# Mutational analysis of an antibody Fv against a DUF1127 protein

The target is a DUF1127 domain-containing protein from Paracoccaceae.

Target sequence: MHAAALSGPARSRTTTAANNTNHGLLLRVRAYFAGRRVERRTLEELGMTTNRELADLGLSRYDVPRIAALAGRQAAEKFLSA

Starting Fv, numbered sequentially along each chain: VH: QVQLQESGPGLVKPSETLSLTCTVSGFSVSSGVWHWVRQAPGKGLEWLGVIGKRGATLYNTPFTSRLTISVDTSKNQFSLKLSSVTAADTAVYYCARQRDNVLDHWGQGTLVTVSS VL: EIVLTQSPDFQSVTPKEKVTITCRASQSIGTNLHWYQQKPDQSPKLLIKHASTLESGIPSRFSGSGSGTDFTLTINSLEAEDAATYYCQQNILMQFTFGQGTKLEIK

This is the structural model for those sequences.
Amino acid sequence: MHAAALSGPARSRTTTAANNTNHGLLLRVRAYFAGRRVERRTLEELGMTTNRELADLGLSRYDVPRIAALAGRQAAEKFLSA
Amino acid sequence: QVQLQESGPGLVKPSETLSLTCTVSGFSVSSGVWHWVRQAPGKGLEWLGVIGKRGATLYNTPFTSRLTISVDTSKNQFSLKLSSVTAADTAVYYCARQRDNVLDHWGQGTLVTVSS
Amino acid sequence: EIVLTQSPDFQSVTPKEKVTITCRASQSIGTNLHWYQQKPDQSPKLLIKHASTLESGIPSRFSGSGSGTDFTLTINSLEAEDAATYYCQQNILMQFTFGQGTKLEIK
């Protein structure tokens, strides 16, 4: 019984395999949190925006979560492409 | 009377970063919602992105990875950086203000040519 | 993405005639449709906002109508100065798109 194939490079501490696996996972984790930070900041900005000001942007209060989520997804995408 | 003026290099080499600034007069940049729009020669208008009063940004999907919009309140300006440009990025670039859900004020536009 | 399709792409028109330009959205956008005029070598200028509201300073020969997916811009008595390219634009959920443009020229 040998779990090497099932554990894959992600569980290896060899310089090459460990660096590739850890780098990819760390990058995705950092991109996730970069996206969540931007989503939160967008929610805060639009939360300080009155319903009248939102209407001037073509938005209702009910649109705000979708806008914030979009901004967060864009931020994660930018992080992965940097 | 709100006025917008684009400035920046008219020629940018492929693979480099296109960098433009819009100078706002007669209105505080921190009080507005600001857009970049471009137009390739002989083609239609293409929206690039927007920055809100407190710095929140949204980009047109194809530009998400290459485009950054920012504000400098001390100079009353907002800016565009578009990385990794190609000849397809040759266009007249406009800055514009959003008010009442429309783009009511536009700069004069500045042509940027991407060529070696 | 909401696609705006204008018709026609190009029209050669005689002064004093009535001109109609259409814009069709790929999904319903209510009345969130705006019209811009762009003369050669100039920036776009807002004509009509929210499908039918004429912007201040725009001549009354311009009008807009429609809701949902089908919109029209009408010029009731074309003037020579109206030779330009016209764009419809929508911004549902802050995702701005423009139609491809309609170019009007004077015969």

All structures and binding effects described here are computed estimates, which only experiments could confirm.

## Round 1: VH position 98

The first mutation is Q to N at VH position 98, in CDR-H3, where glutamine grazes target D56 and L57. The variant ranks lower than the starting design and is dropped. Asparagine only brushes L57, perhaps being too short to reach D56 in this pose.

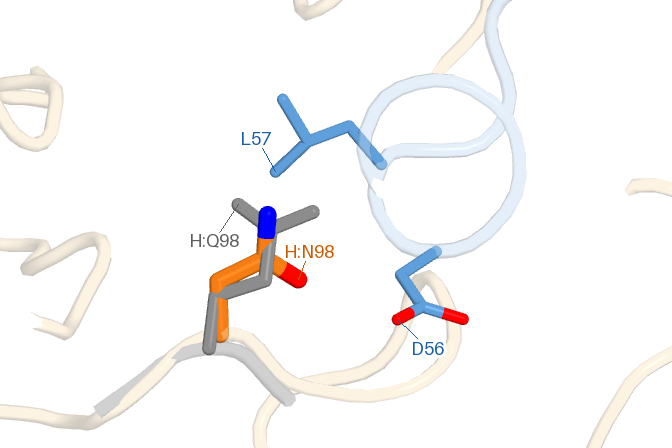
Q (gray) to N (orange) at VH position 98, with target D56 and L57 in blue. These views use one predicted model apiece and draw its polar contacts as dashes; a bond that most other predictions lack is treated as absent in the text.

## Round 2: VH position 52

G to E at VH position 52 adds a side chain where CDR-H2 has only faint contact with target E45. The design ranks higher and becomes the best so far. The glutamate sits near the like-charged E45, VH Q98 gains a hydrogen bond to the target D56 backbone, and VH K53 and R54 lose their backbone bonds to E45. Filling space may outweigh the repulsion.

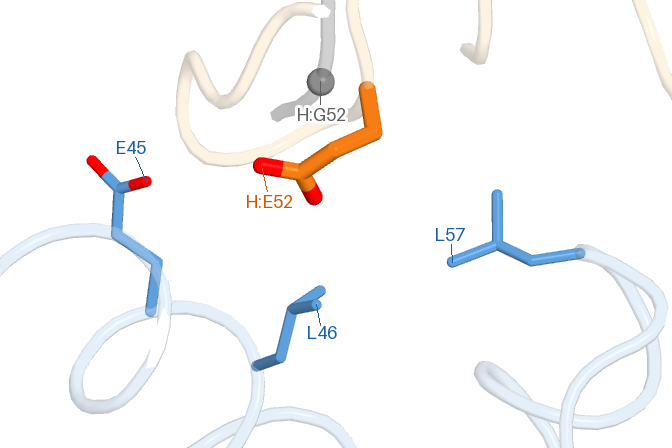
G to E at VH position 52, with target E45, L46 and L57.

## Round 3: VH position 56

A to S at VH position 56 replaces a CDR-H2 alanine that skims target T42 and E45. The ranking is essentially unchanged, so alanine stays. Serine hydrogen-bonds to E45, which may merely repay the cost of taking its hydroxyl out of water.

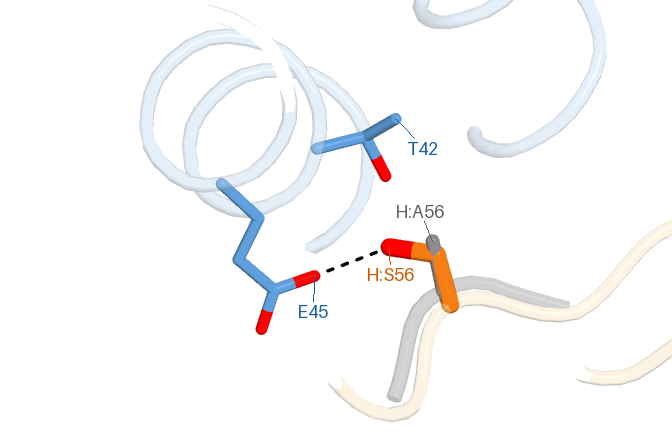
A to S at VH position 56, with target T42 and E45.

## Round 4: VL position 94

M to Y at VL position 94 replaces a CDR-L3 methionine resting on target L57 and L59. By the model, this variant is far less likely to bind. Tyrosine contacts target L59 and I67 but leaves L57, suggesting that a rigid ring fits poorly here.

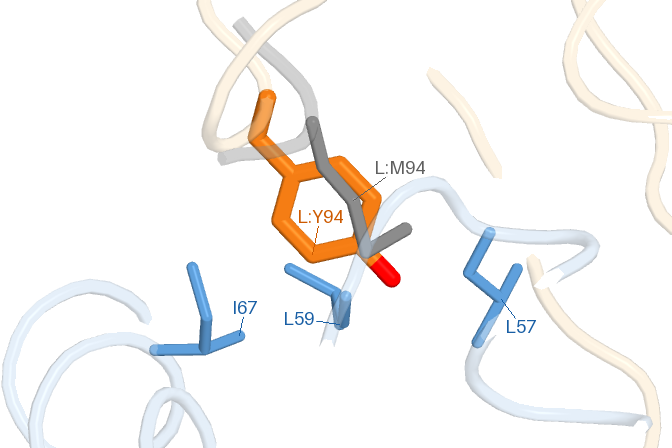
M to Y at VL position 94, with target L57, L59 and I67.

## Round 5: VH position 98 and VL position 93

Q to M at VH position 98 accompanies L to V at VL position 93. The glutamine hydrogen-bonds to the target D56 backbone, while the leucine lies against target D63, R66 and I67. The pair ranks far lower. Methionine trades the bond for contact with target L57; valine keeps leucine's partners, adding target L59 and a backbone bond to G58. Losing the polar amide is a plausible cause, though neither mutation is isolated.

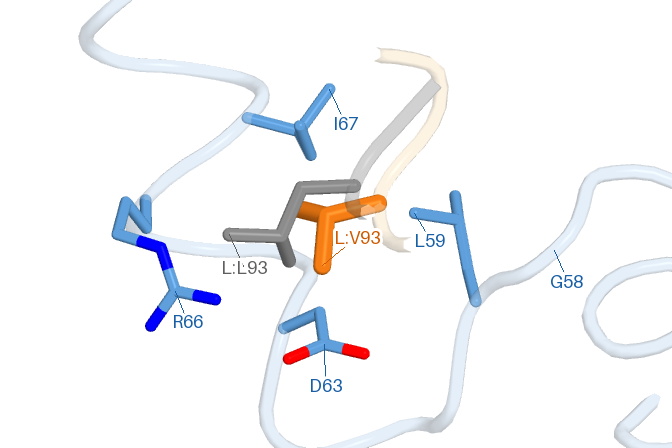
L to V at VL position 93, with target G58, L59, D63, R66 and I67.

## Round 6: VH positions 33 and 54

In VH, V to M at position 33 joins R to N at position 54. The CDR-H1 valine touches target L57, and the CDR-H2 arginine lies along target E45 and M48. Predicted binding becomes much less likely. Methionine retains L57, but asparagine scarcely reaches E45, and the salt bridge from VH K53 to target E53 is among the contacts lost. Either mutation could have shifted the pose.

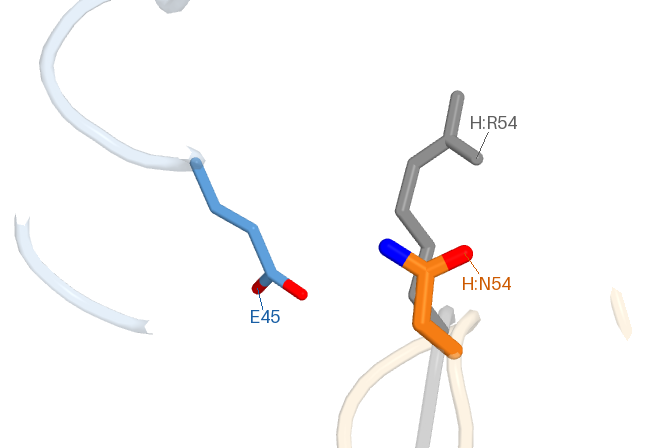
R to N at VH position 54 beside target E45, with the old binder superimposed on the new pose.

## Round 7: VL position 91

N to G at VL position 91 removes a CDR-L3 side chain with no persistent target contact. The result ranks higher and is carried forward. Glycine only grazes target L57 and G58, but VL L93 gains a backbone bond to G58, VH E52 meets L57, and VH A56 settles against target E45. The benefit appears indirect, perhaps through loop shape.

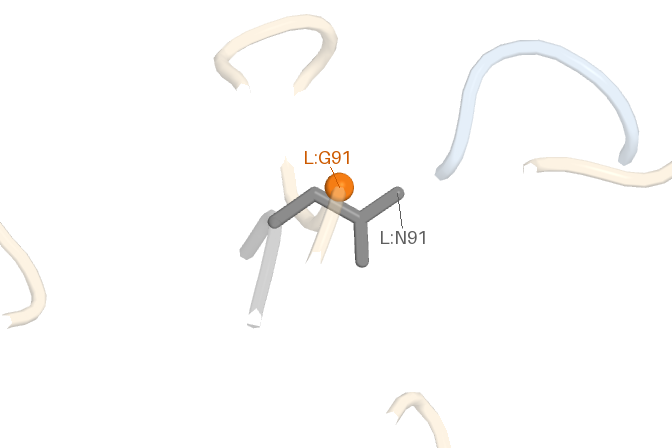
N to G at VL position 91, with no target residue near enough to show.

## Round 8: VH positions 52 and 98

This round combines E to L at position 52 with Q to N at position 98, both in VH. The glutamate touches target L46 and L57 near the acidic E45, and the glutamine bonds to the target D56 backbone. More likely to bind by the model, the pair becomes the best design so far.

Leucine contacts E45 and L57, asparagine keeps the D56 bond, and the backbones of VH K53, R54 and G55 gain bonds to E45. Removing the negative charge probably lets CDR-H2 close around E45. Asparagine alone ranks lower in round 1, but that background differs, so the credit cannot be firmly assigned.

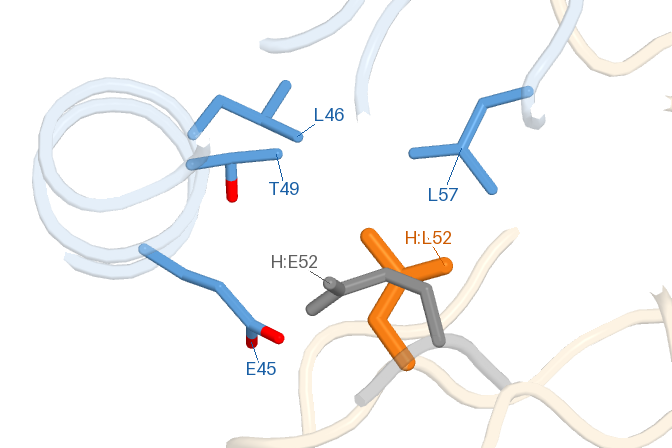
E to L at VH position 52, with target E45, L46, T49 and L57.

## Round 9: VH position 32 and VL position 94

G to A at VH position 32 comes with M to G at VL position 94. The CDR-H1 glycine has no lasting target contact; the methionine touches target L57 and L59 and shares a backbone bond with L57. The ranking holds level, and neither mutation is kept. That bond survives at VL G94, suggesting the side chain is dispensable, although the alanine could be compensating.

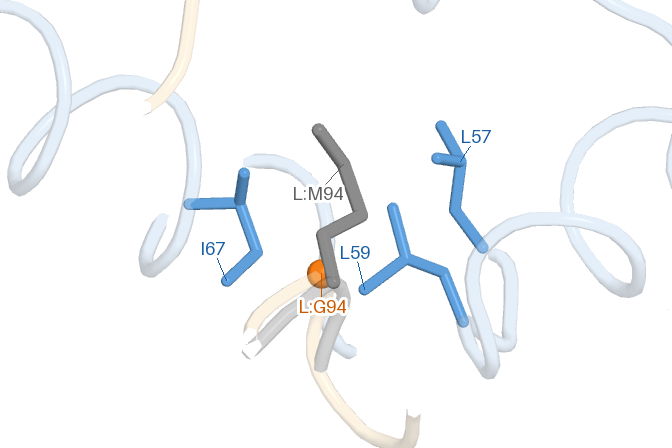
M to G at VL position 94, with target L57, L59 and I67.

## Round 10: VH position 52

L to G at VH position 52 removes the side chain lying against target E45 and L57. The design ranks far lower. Glycine makes no stable contact, and VH G55 and A56 lose contacts with E45. Leucine thus seems both to fill space and to support the loop.

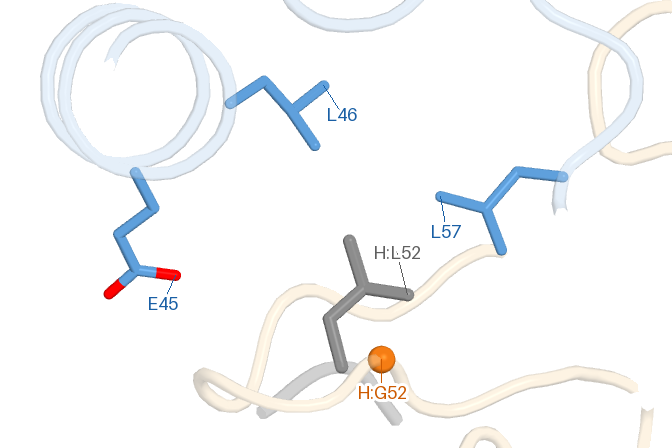
L to G at VH position 52, with target E45, L46 and L57.

## Round 11: VH position 56

A to Y at VH position 56 enlarges a residue that now sits against target T42 and E45, bonding to E45 through its backbone. The model finds binding far less likely. Tyrosine lies on target R41 and E45, while VH K53 and R54 lose their backbone bonds to E45. Since serine is tolerated earlier, bulk probably displaces the loop.

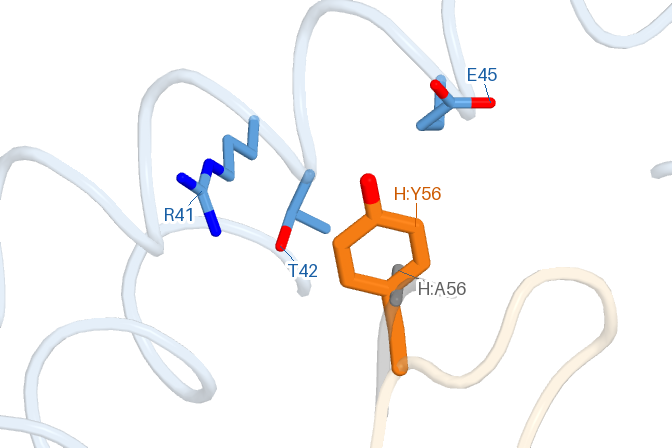
A to Y at VH position 56, with target R41, T42 and E45.

## Round 12: VL position 93

L to G at VL position 93 strips a leucine that contacts target L59, D63, R66 and I67 and shares a backbone bond with G58. The rank hardly moves, and leucine remains. Glycine keeps only the backbone bond, so the side-chain packing apparently adds little.

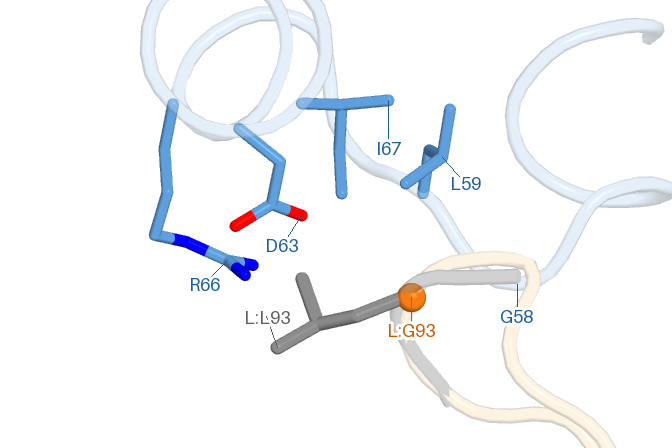
L to G at VL position 93, with target G58, L59, D63, R66 and I67.

## Round 13: VL position 91

G to T at VL position 91 replaces the glycine that brushes target L57 and G58. The variant ranks alongside the best design so far and is not adopted. Threonine makes no sustained contact, and VL L93 loses its bond to G58, while VH N101 gains packing against L57 and G58. The contacts do not explain why asparagine is less favored here.

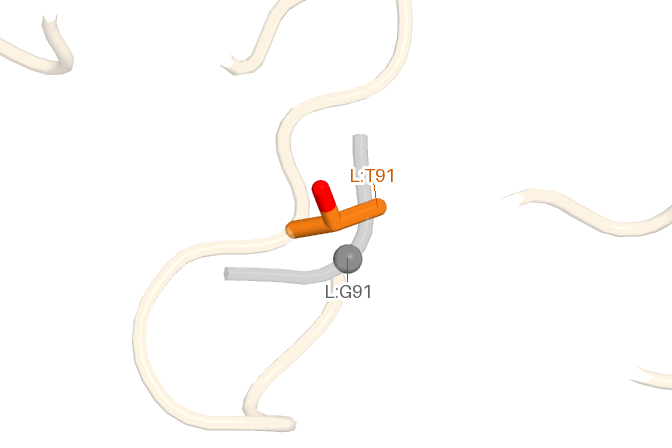
G to T at VL position 91, with no target residue close enough to draw.

## Round 14: VH position 58

L to S at VH position 58 alters a CDR-H2 leucine resting on target L70 and A71. This design ranks lower. Serine merely skims target Q74, and is probably too small and polar to cover that hydrophobic helical surface.

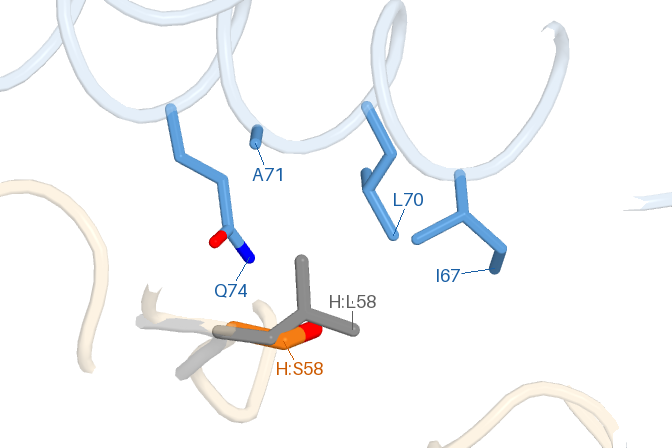
L to S at VH position 58, with target I67, L70, A71 and Q74.

## Round 15: VH position 55

G to H at VH position 55 changes a glycine whose backbone bonds to target E45. Binding is much less likely, by the model. Histidine contacts target R41 and E45 and hydrogen-bonds to R41, but VH L52 loses its packing and VH K53 its bond to E45. The turn may need glycine's small size or backbone freedom.

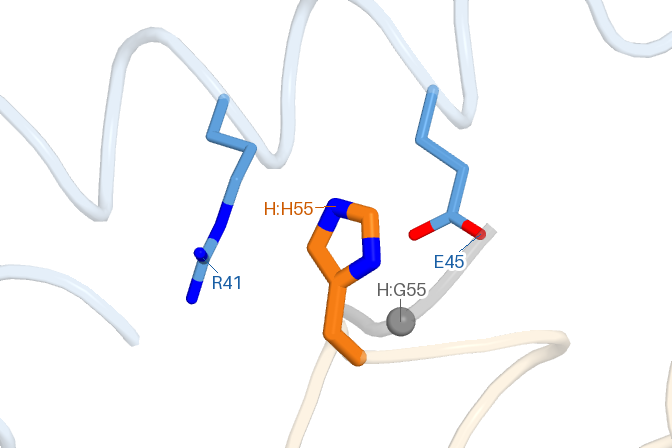
G to H at VH position 55, with target R41 and E45.

## Round 16: VH positions 54 and 101

In VH, R to F at position 54 is paired with N to L at position 101. The arginine touches target E45 and M48, with a backbone bond to E45; the CDR-H3 asparagine shares a backbone bond with target D56. Together the mutations rank far lower. Phenylalanine keeps only the E45 packing, and leucine shifts to target L57 and G58. VH L52 also loses its packing, suggesting a disturbed CDR-H2, though either mutation may be responsible.

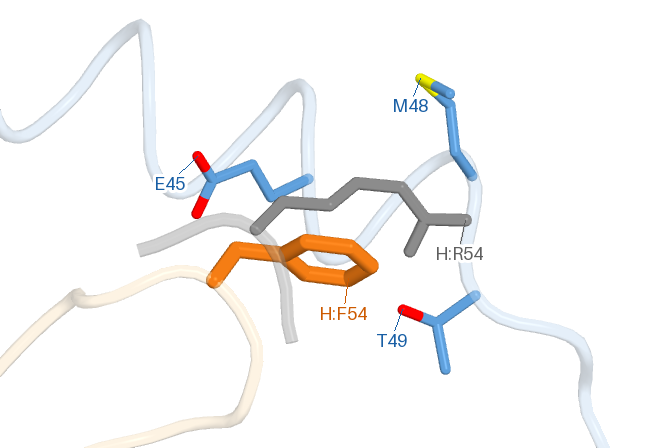
R to F at VH position 54, with target E45, M48 and T49.

## Round 17: VH position 59

Y to V at VH position 59 replaces a CDR-H2 tyrosine that leans on target Q74 and bonds to it through the backbone. The predicted likelihood of binding is similar, so tyrosine is retained. Valine preserves the bond, suggesting the ring matters little.

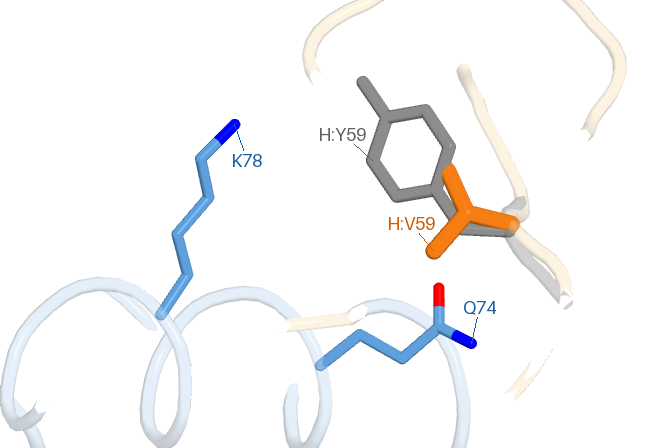
Y to V at VH position 59, with target Q74 and K78.

## The final design and what the predictions favor

The overall best design comes from round 8 and ranks far higher than the start, with a confidently predicted interface. It carries G to L at VH position 52, Q to N at VH position 98 and N to G at VL position 91.

Final sequence: VH: QVQLQESGPGLVKPSETLSLTCTVSGFSVSSGVWHWVRQAPGKGLEWLGVILKRGATLYNTPFTSRLTISVDTSKNQFSLKLSSVTAADTAVYYCARNRDNVLDHWGQGTLVTVSS VL: EIVLTQSPDFQSVTPKEKVTITCRASQSIGTNLHWYQQKPDQSPKLLIKHASTLESGIPSRFSGSGSGTDFTLTINSLEAEDAATYYCQQGILMQFTFGQGTKLEIK

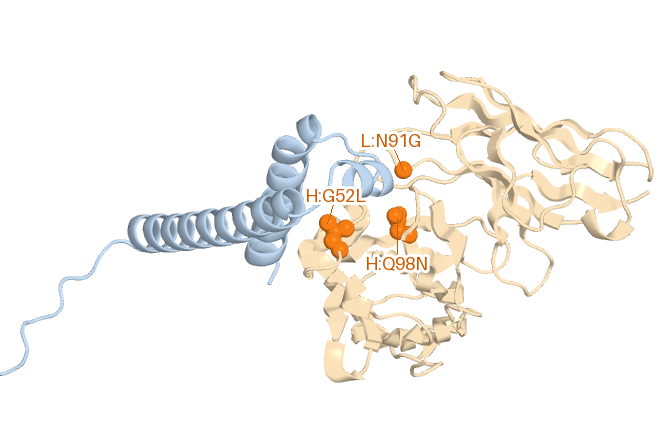
The final complex, with the target pale blue, the binder pale orange and side chains that differ from the start as orange spheres.

The predictions chiefly favor a CDR-H2 whose backbone, from VH K53 to A56, hydrogen-bonds to target E45. This goes with hydrophobic leucine at VH position 52, glycine at 55 and a small residue at 56. VH K53 supplies a salt bridge to target E53, and VH L58 covers target L70 and A71. VH R54 seems worth keeping, although it is only changed in pairs.

Along target D56 to L59, the predictions favor bonds to the target backbone, including one from an amide side chain at VH position 98. Glycine or threonine suits VL position 91, while the side chains at VL positions 93 and 94 and VH position 59 appear less important. The changes to avoid are rings at VH positions 55 and 56 or VL position 94, and the loss of hydrophobic bulk at VH positions 52 and 58.